The target is a DUF6504 domain-containing protein from Alicyclobacillus.

Target sequence: MTRLVHRPIIVTETMPDTGAPAVFIDRGHKHVVKTVLDRWIESGKWWEGERYRTVYRVMTDTLAIYELELQGGKWTLYRVYD

Starting antibody Fv, with heavy (H:) and light (L:) chains each numbered sequentially and target residues left unprefixed: VH: QVQLVQSGAEVKKPGASVKVSCKASGYTFTSYAISWVRQAPGQGLEWMGVIGSGGTTEYAQKLQGRVTMTTDTSTSTAYMELRSLRSDDTAVYYCARLSLKSMDVWGQGTTVTVSS VL: DIQMTQSPSSLSASVGDRVTITCRASEDVKTDVSWYQQKPGKAPKLLIYAADKLQTGVPSRFSGSGSGTDFTLTISSLQPEDFATYYCQQDYNSVTFGQGTKLEIK

A model of the two together, with the target as the first chain:
């Protein structure tokens, strides 16, 4: 089961070799990424000048699964897996 | 080798603004957030806020509306601007690298004195 | 805001003593607590992160423990260079520091 959220987050640390998110803050609450499950790139609306999005599916130390999206230098919490 | 070097001391009048810089070296600047902490004379540490990778910020509720944190990734420099200064903003202002290991590297501090 | 209350506010001890400083969070912060040492005129120095993990380069006489709301910093055998103020800090939700504990060496 998943929910679209699409909310800005603060990525406070990335993995030095890959740039994958390691720690992020959502609504003031710290989340620690334990595992990067998947990574892919999605096309934006290129006909409107939208940049591509890099999407990371991650599992946190509480075993929650999120999709975190990087587009134009900005990070968002895109999807929550319940 | 990981180092944060802050700008020099400032003396300001009430109502003015101050902008403190924090230049990072020895690590991948964009991989870590920068947190700002201040300390009034004889007092404890007070968290001011954080700026993350990508420039998103969270500010301490007390300072909301008066503080702006920015970065310049081309110079590996973080900035903290505090506006509408009051005498109780007199403090040493620190930048610190925020990681999973908490605030593991600190700048040397910048003394800001606000007096009439 | 999550409040962090340190105890004691000040403490005198002799070289060689075992010293314990405590910190209580107003809410459950899991293990998201750090301890810092600050000497006069200097920036704080990280000692312990994630409640019980020793930062690189910190002497092993320092240790941390706790989870939830109650946390301790222990110095197993006090040295003259340990004269400082110590702060706890949570970063579970936002960031809050304790008010500090001043440690004086007799």
């Amino acid at each position: 089961m998943t929910r679209l959220v699409h909310r800005p987050i603060i990525v406070t640390e990335t993995m030095p070799d890959t740039g994958a998110p390691a720690v992020f803050i959502d609504r003031g609450h710290k989340h620690v990424v334990k595992t990067v499950l998947d990574r892919w790139i999605e096309s934006g609306k290129w006909w409107e000048g939208e940049r591509y999005r890099t999407v990371y599916r991650v599992m946190t130390d509480t075993l929650a699964i999120y999709e975190l999206e990087l587009q134009g230098g900005k990070w968002t919490l895109y999807r929550v897996y319940d | 080798q990981v180092q944060l070097v802050q700008s020099g001391a400032e003396v300001k009048k009430p109502g003015a603004s101050v902008k403190v810089s924090c230049k990072a070296s020895g690590y991948t600047f964009t991989s870590y957030a920068i947190s700002w902490v201040r300390q009034a004379p004889g007092q404890g540490l007070e968290w001011m806020g954080v700026i993350g990778s990508g420039g998103t910020t969270e500010y301490a509720q007390k300072l909301q509306g008066r503080v702006t944190m920015t970065t310049d990734t081309s110079t590996s420099t973080a900035y903290m601007e505090l506006r509408s200064l009051r005498s109780d903003d007199t403090a040493v202002y620190y930048c610190a690298r925020l990681s999973l290991k908490s605030m593991d590297v600190w700048g040397q501090g910048t003394t800001v004195t606000v007096s009439s | 805001d999550i409040q962090m209350t340190q105890s004691p506010s000040s403490l005198s001890a002799s070289v060689g003593d075992r010293v314990t400083i405590t910190c209580r969070a107003s809410e459950d912060v899991k293990t998201d607590v750090s301890w810092y040492q600050q000497k006069p005129g200097k920036a704080p120095k990280l000692l312990i992160y994630a409640a019980d993990k020793l930062q690189t380069g910190v002497p092993s006489r320092f240790s941390g423990s706790g989870s939830g709301t109650d946390f301790t910093l222990t110095i197993s055998s006090l040295q003259p260079e340990d004269f400082a103020t110590y702060y706890c800090q949570q970063d579970y939700n936002s960031v809050t520091f304790g008010q500090g504990t001043k440690l004086e060496i007799k």

Every structure and outcome here came from computational prediction, and none was measured.

The first step changed H:glycine 52 to serine and H:serine 99 to proline, and the predicted call was much worse than the starting design. H:Gly52 in CDR-H2 had grazed the target's Ile10 and Val11, while H:Ser99 in CDR-H3 lay at the edge of Glu13. The variant could not be placed reliably. Serine adds bulk and proline restricts the backbone, but either could have been responsible.

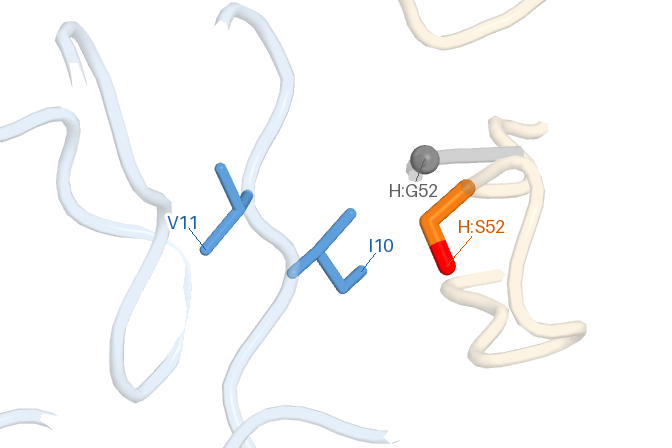
H:Gly52 to serine near Ile10 and Val11, with old side chains gray, new ones orange and target residues blue. The close-ups each come from a single predicted structure, whose polar contacts are dashed; some don't hold up in repeat predictions, and the text doesn't count them.

Next came H:alanine 33 to serine, for which the predicted binding outlook was negative. This CDR-H1 alanine had rested against Thr12, and the two shared a backbone hydrogen bond. The serine version had no dependable placement, so I can only infer that the spot suited a small, nonpolar methyl group better.

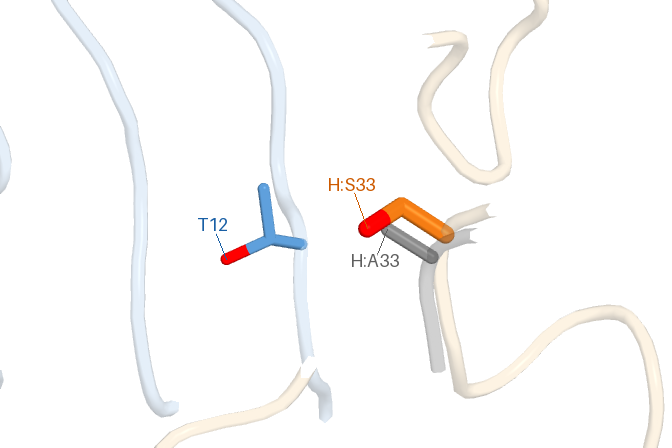
H:Ala33 to serine, beside Thr12.

With H:glycine 52 to valine, the modelled interaction lost a great deal of strength against the incumbent, still the starting design. The light touch on Ile10 and Val11 gave way to an uncertain binding arrangement. Those neighbors are hydrophobic, but there may have been no room for a branched side chain so near the target's strand.

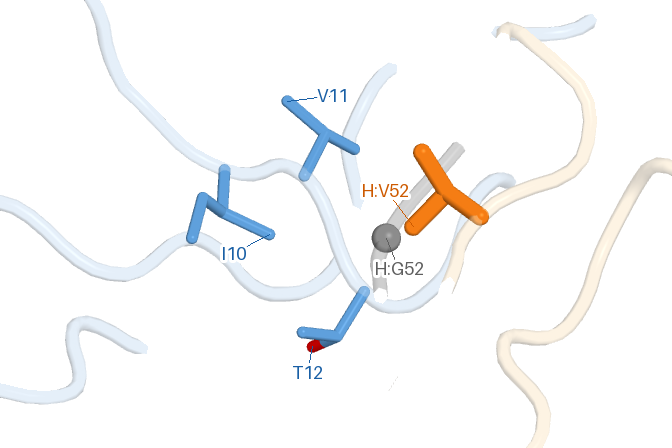
H:Gly52 to valine, with Ile10, Val11 and Thr12.

In terms of predicted binding, H:valine 50 to arginine was a long stride backward. The CDR-H2 valine had only skimmed Ile25, and the arginine variant found no convincing fit. A long, charged side chain was probably hard to accommodate beside that hydrophobic residue.

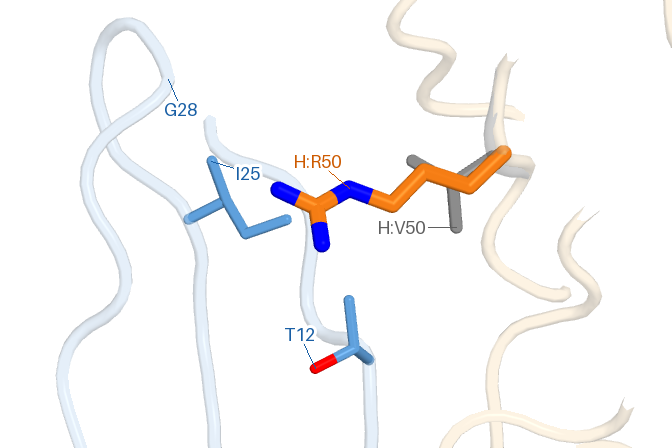
H:Val50 to arginine, overlaid on the earlier pose near Thr12, Ile25 and Gly28.

Applied together, H:alanine 33 to leucine and H:serine 53 to histidine strongly disfavored binding in the prediction. The original residues had made backbone hydrogen bonds to Thr12 and Val11, respectively. Two larger side chains may have disturbed that close pairing, though without a trustworthy complex or separate tests I could not divide the blame.

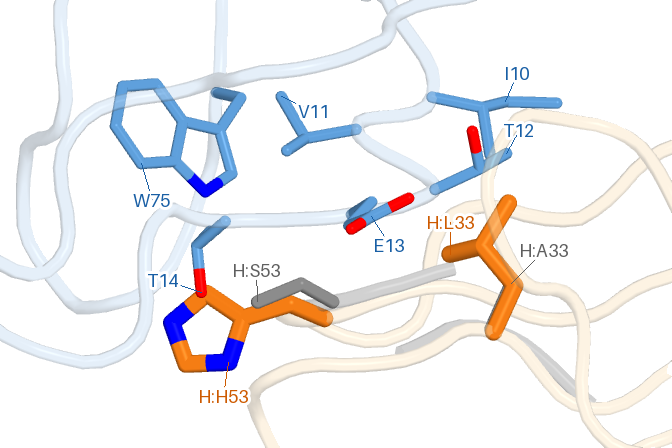
H:Ala33 to leucine and H:Ser53 to histidine, overlaid on the earlier pose beside Ile10 through Thr14 and Trp75.

Upon changing H:glycine 54 to serine, the complex was predicted to form less readily. The glycine had brushed Gly73 in a target loop, and the variant's position was uncertain. Glycine permits backbone angles that other residues resist, which CDR-H2 may have needed here.

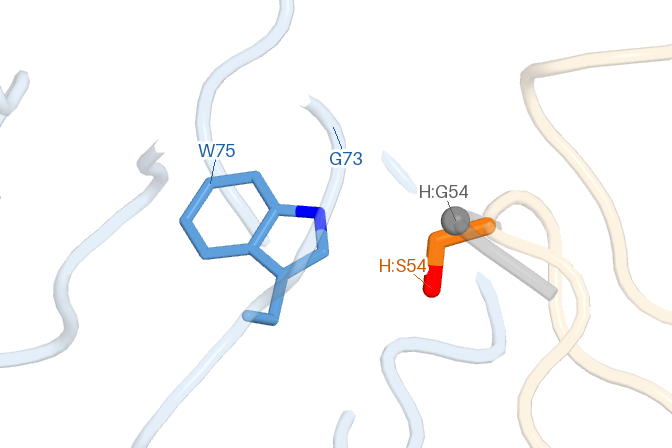
H:Gly54 to serine, near Gly73 and Trp75.

For H:glycine 52 to leucine, the computed call was far worse. Once more, no reliable arrangement emerged beside Ile10 and Val11. Serine, valine and leucine had now all appeared in poorly scoring variants, the last two on their own, suggesting that this position needed glycine's size or flexibility.

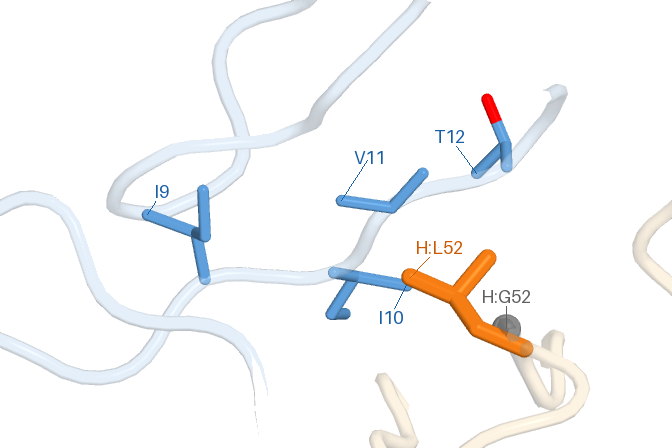
H:Gly52 to leucine, overlaid on the earlier pose along Ile9 through Thr12.

The next step took H:threonine 57 to isoleucine, and the expected binding outlook was unfavorable. This CDR-H2 threonine had made only glancing contact with Ile10. A more hydrophobic replacement might seem a natural partner, but the variant could not be positioned with confidence, and the contacts did not explain why.

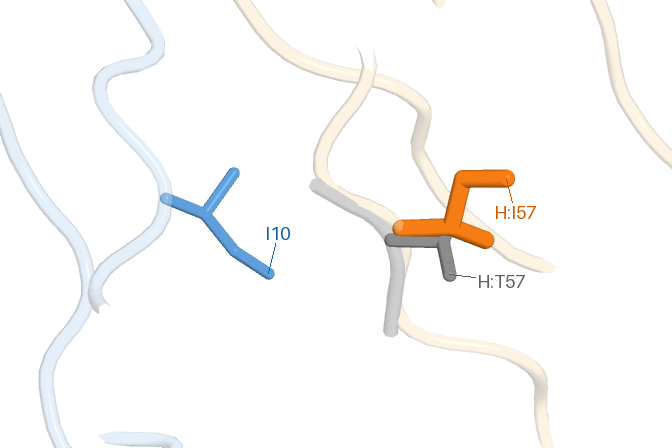
H:Thr57 to isoleucine, next to Ile10.

With H:serine 53 to isoleucine, the predicted interaction gained strength, and this variant became the incumbent. The backbone hydrogen bond to Val11 survived, and the new side chain lay along Val11, Thr12, Glu13 and Thr14. H:Thr56 lost its contact with Ile9, but covering more of the strand with a nonpolar group apparently outweighed that. Unlike position 52 next door, this site had room to fill.

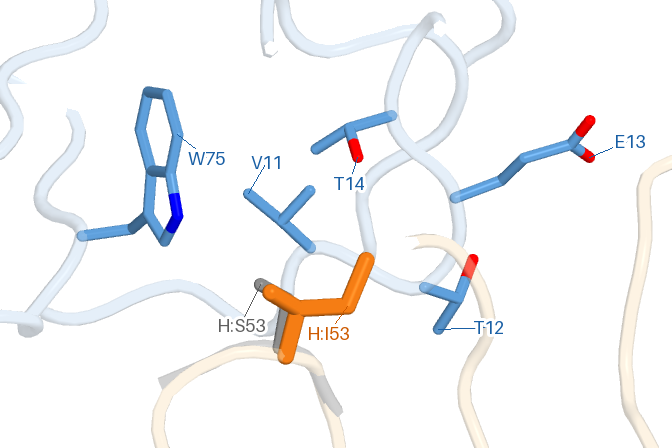
H:Ser53 to isoleucine, with Val11 through Thr14 and Trp75.

For predicted binding, H:tyrosine 32 to arginine was neither a gain nor a loss, so the tyrosine stayed. Both residues leaned against Glu13 from CDR-H1, and arginine added a salt bridge. Charge pairs at a protein surface must compete with water, which may be why this one bought nothing over the aromatic ring.

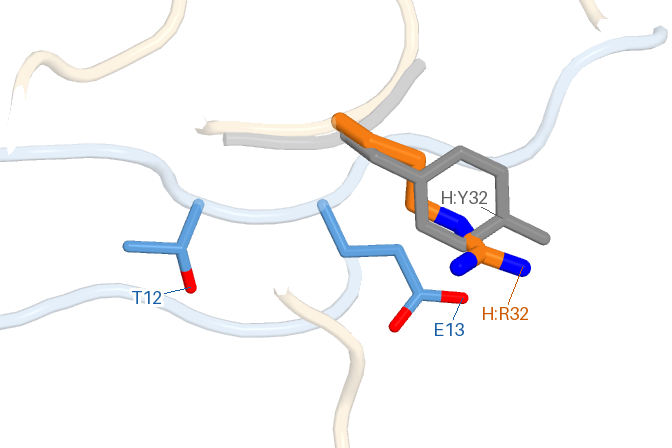
H:Tyr32 to arginine, beside Thr12 and Glu13.

Applied to the incumbent, H:serine 99 to glycine favored binding in the model and was carried forward. Serine had grazed Glu13, and glycine grazed both Thr12 and Glu13, while H:Ile53 and H:Leu98 stopped pressing against Thr12. Those contacts did not explain the gain. Perhaps removing the side chain let CDR-H3 settle more comfortably.

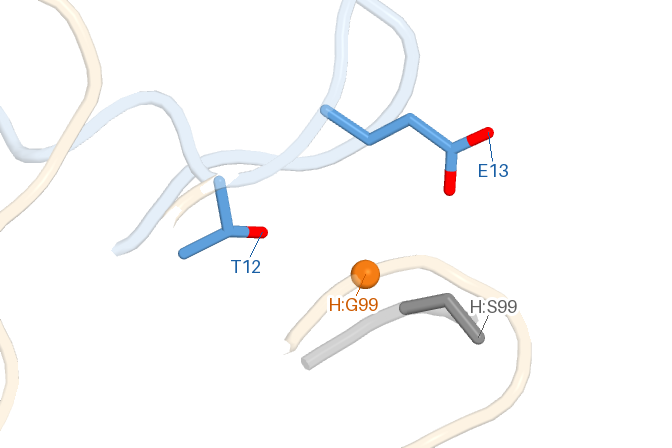
H:Ser99 to glycine, near Thr12 and Glu13.

Upon changing H:glutamate 58 to arginine and L:asparagine 93 to histidine, the complex was expected to form about as readily, and neither was kept. The CDR-H2 glutamate had skimmed Ile10, Ile25 and Gly28, whereas arginine rested on Gly28. In CDR-L3, histidine turned faint contact with Arg27, Gly28 and His29 into firmer packing against the last two. Closer contact around this turn brought no net benefit, although opposing effects could have cancelled.

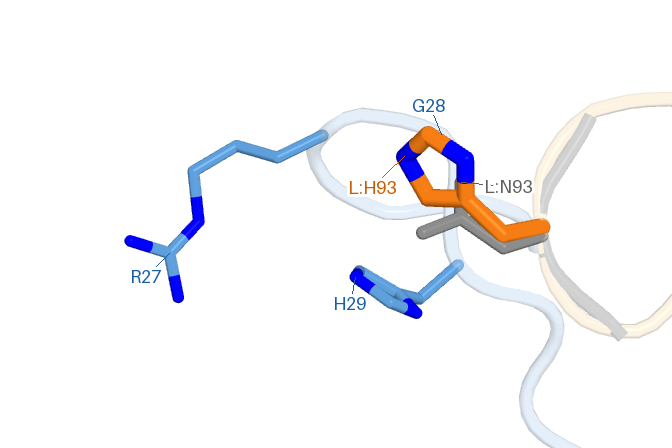
L:Asn93 to histidine, with Arg27, Gly28 and His29.

For H:lysine 101 to tyrosine, the predicted call was much worse. The CDR-H3 lysine had been just within reach of Glu13, while tyrosine brushed Lys30 and Val32 instead. H:Ile53 and H:Leu98 regained Thr12, but H:Leu100 lost its hydrophobic contact with Val32. That loss, along with removing a positive charge near Glu13, could account for the drop.

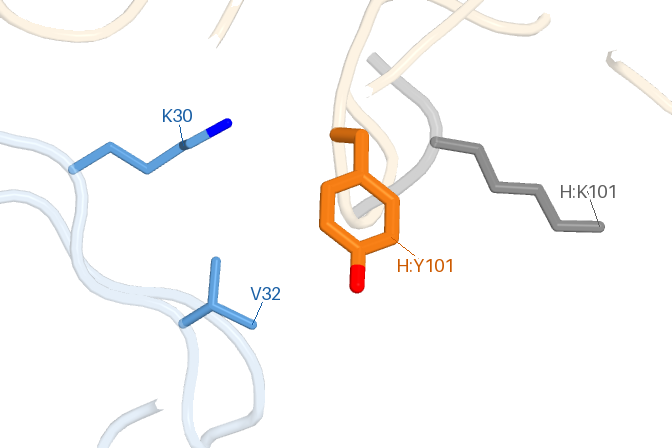
H:Lys101 to tyrosine, near Lys30 and Val32.

Then came H:glycine 99 to serine with L:aspartate 91 to phenylalanine, and the modelled binding outlook was strongly negative. Serine again only grazed Glu13. In CDR-L3, phenylalanine lay against Ile25 and Lys30 and made a backbone hydrogen bond to Lys30, but the aspartate's salt bridge to that lysine was gone. Restoring serine undid an earlier gain, so the aspartate's share was not isolated, though the size of the drop suggested its charge mattered too.

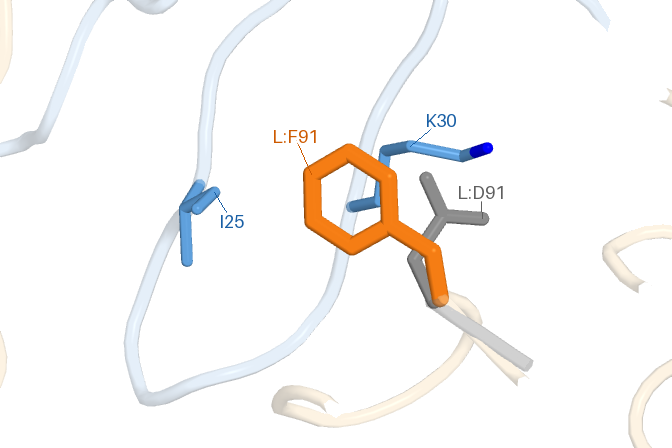
L:Asp91 to phenylalanine, with Ile25 and Lys30.

With H:threonine 57 to alanine and H:glycine 99 to threonine, the computed interaction lost strength against the incumbent. Alanine kept the faint touch on Ile10, and the new threonine skimmed Glu13 but no longer Thr12. H:Ile53 and H:Leu98 again met Thr12, without rescuing the result. This fitted a preference for glycine at 99, but position 57 may also have contributed.

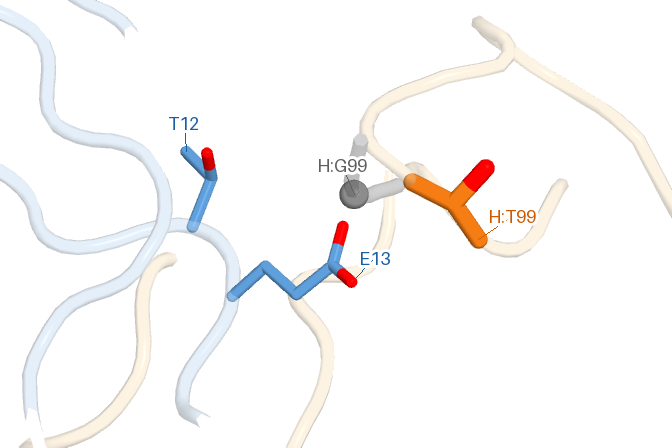
H:Gly99 to threonine, near Thr12 and Glu13.

In terms of expected binding, H:alanine 33 to threonine was a major setback. Both the backbone hydrogen bond and the packing with Thr12 remained, so the contacts offered no explanation. Alongside the serine and leucine variants, it suggested a snug site that tolerated little beyond a methyl group.

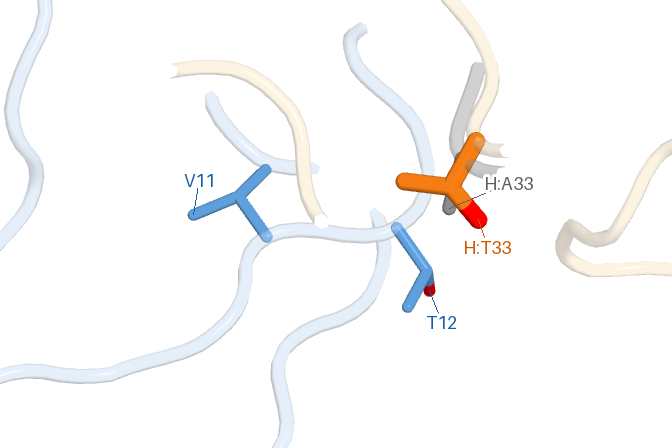
H:Ala33 to threonine, beside Val11 and Thr12.

Applied to the incumbent, H:tyrosine 32 to phenylalanine and L:asparagine 93 to isoleucine favored predicted binding, and both were kept. Phenylalanine stayed against Glu13 but gave up the hydrogen bond that tyrosine had made there in the incumbent. Isoleucine replaced loose contact along Arg27 to His29 with packing against His29. Both changes made the surface less polar, possibly lowering the cost of shedding water, but neither was tested alone.

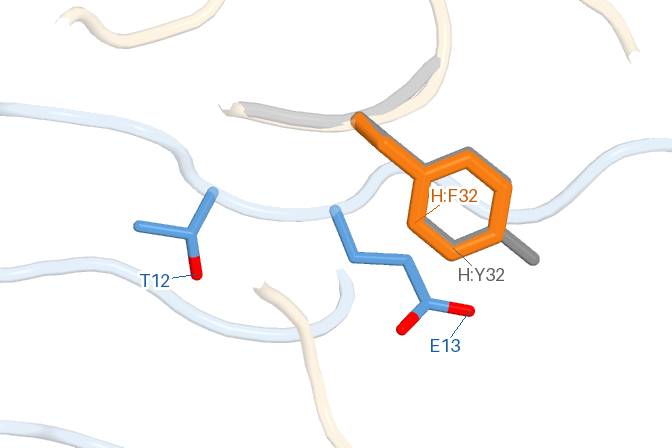
H:Tyr32 to phenylalanine, with Thr12 and Glu13.

That design was the best overall. It carried H:Phe32, H:Ile53, H:Gly99 and L:Ile93, had a confidently modelled interface, and was predicted to bind far better than the start.

Final sequence: VH: QVQLVQSGAEVKKPGASVKVSCKASGYTFTSFAISWVRQAPGQGLEWMGVIGIGGTTEYAQKLQGRVTMTTDTSTSTAYMELRSLRSDDTAVYYCARLGLKSMDVWGQGTTVTVSS VL: DIQMTQSPSSLSASVGDRVTITCRASEDVKTDVSWYQQKPGKAPKLLIYAADKLQTGVPSRFSGSGSGTDFTLTISSLQPEDFATYYCQQDYISVTFGQGTKLEIK

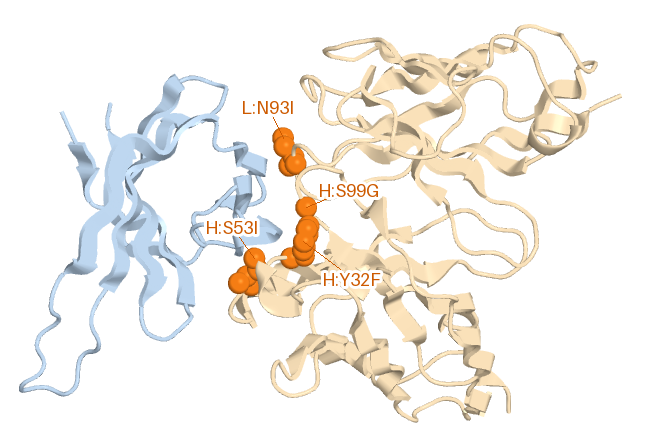
The whole final complex, with the target pale blue, the binder pale orange and side chains that differ from the start as orange spheres.

For this target, the predictions favored a binder that gripped the strand from Val11 to Thr14 through its backbone. H:Ile53, H:Ala33 and H:Ser31 made backbone hydrogen bonds with Val11, Thr12 and Thr14, respectively, and H:Leu100 made one to Glu13. Alanine was preferred at H:33, isoleucine at H:53, and glycine at H:52, H:54 and H:99. The ring of H:Phe32 covered Glu13, H:Leu100 supplied hydrophobic contact with Val23 and Val32, and H:Thr56 rested on Ile10.

The light chain held the stretch from Gly28 to Lys30. There the favored design kept L:Asp32 and L:Asp91 as acidic partners for Lys30, placed L:Tyr92 and L:Ile93 against His29, and made backbone hydrogen bonds from L:Tyr92 to Lys30 and from L:Ser94 to Gly28.

The predictions argued against enlarging H:Ala33 or those glycines, and against arginine at H:50, isoleucine at H:57 and tyrosine at H:101. More tentatively, they discouraged giving up the charge at L:91. Extra contacts alone did not guarantee a predicted gain: added bulk helped at H:53, where it could lie along the strand, while the tight positions nearby did best when left small.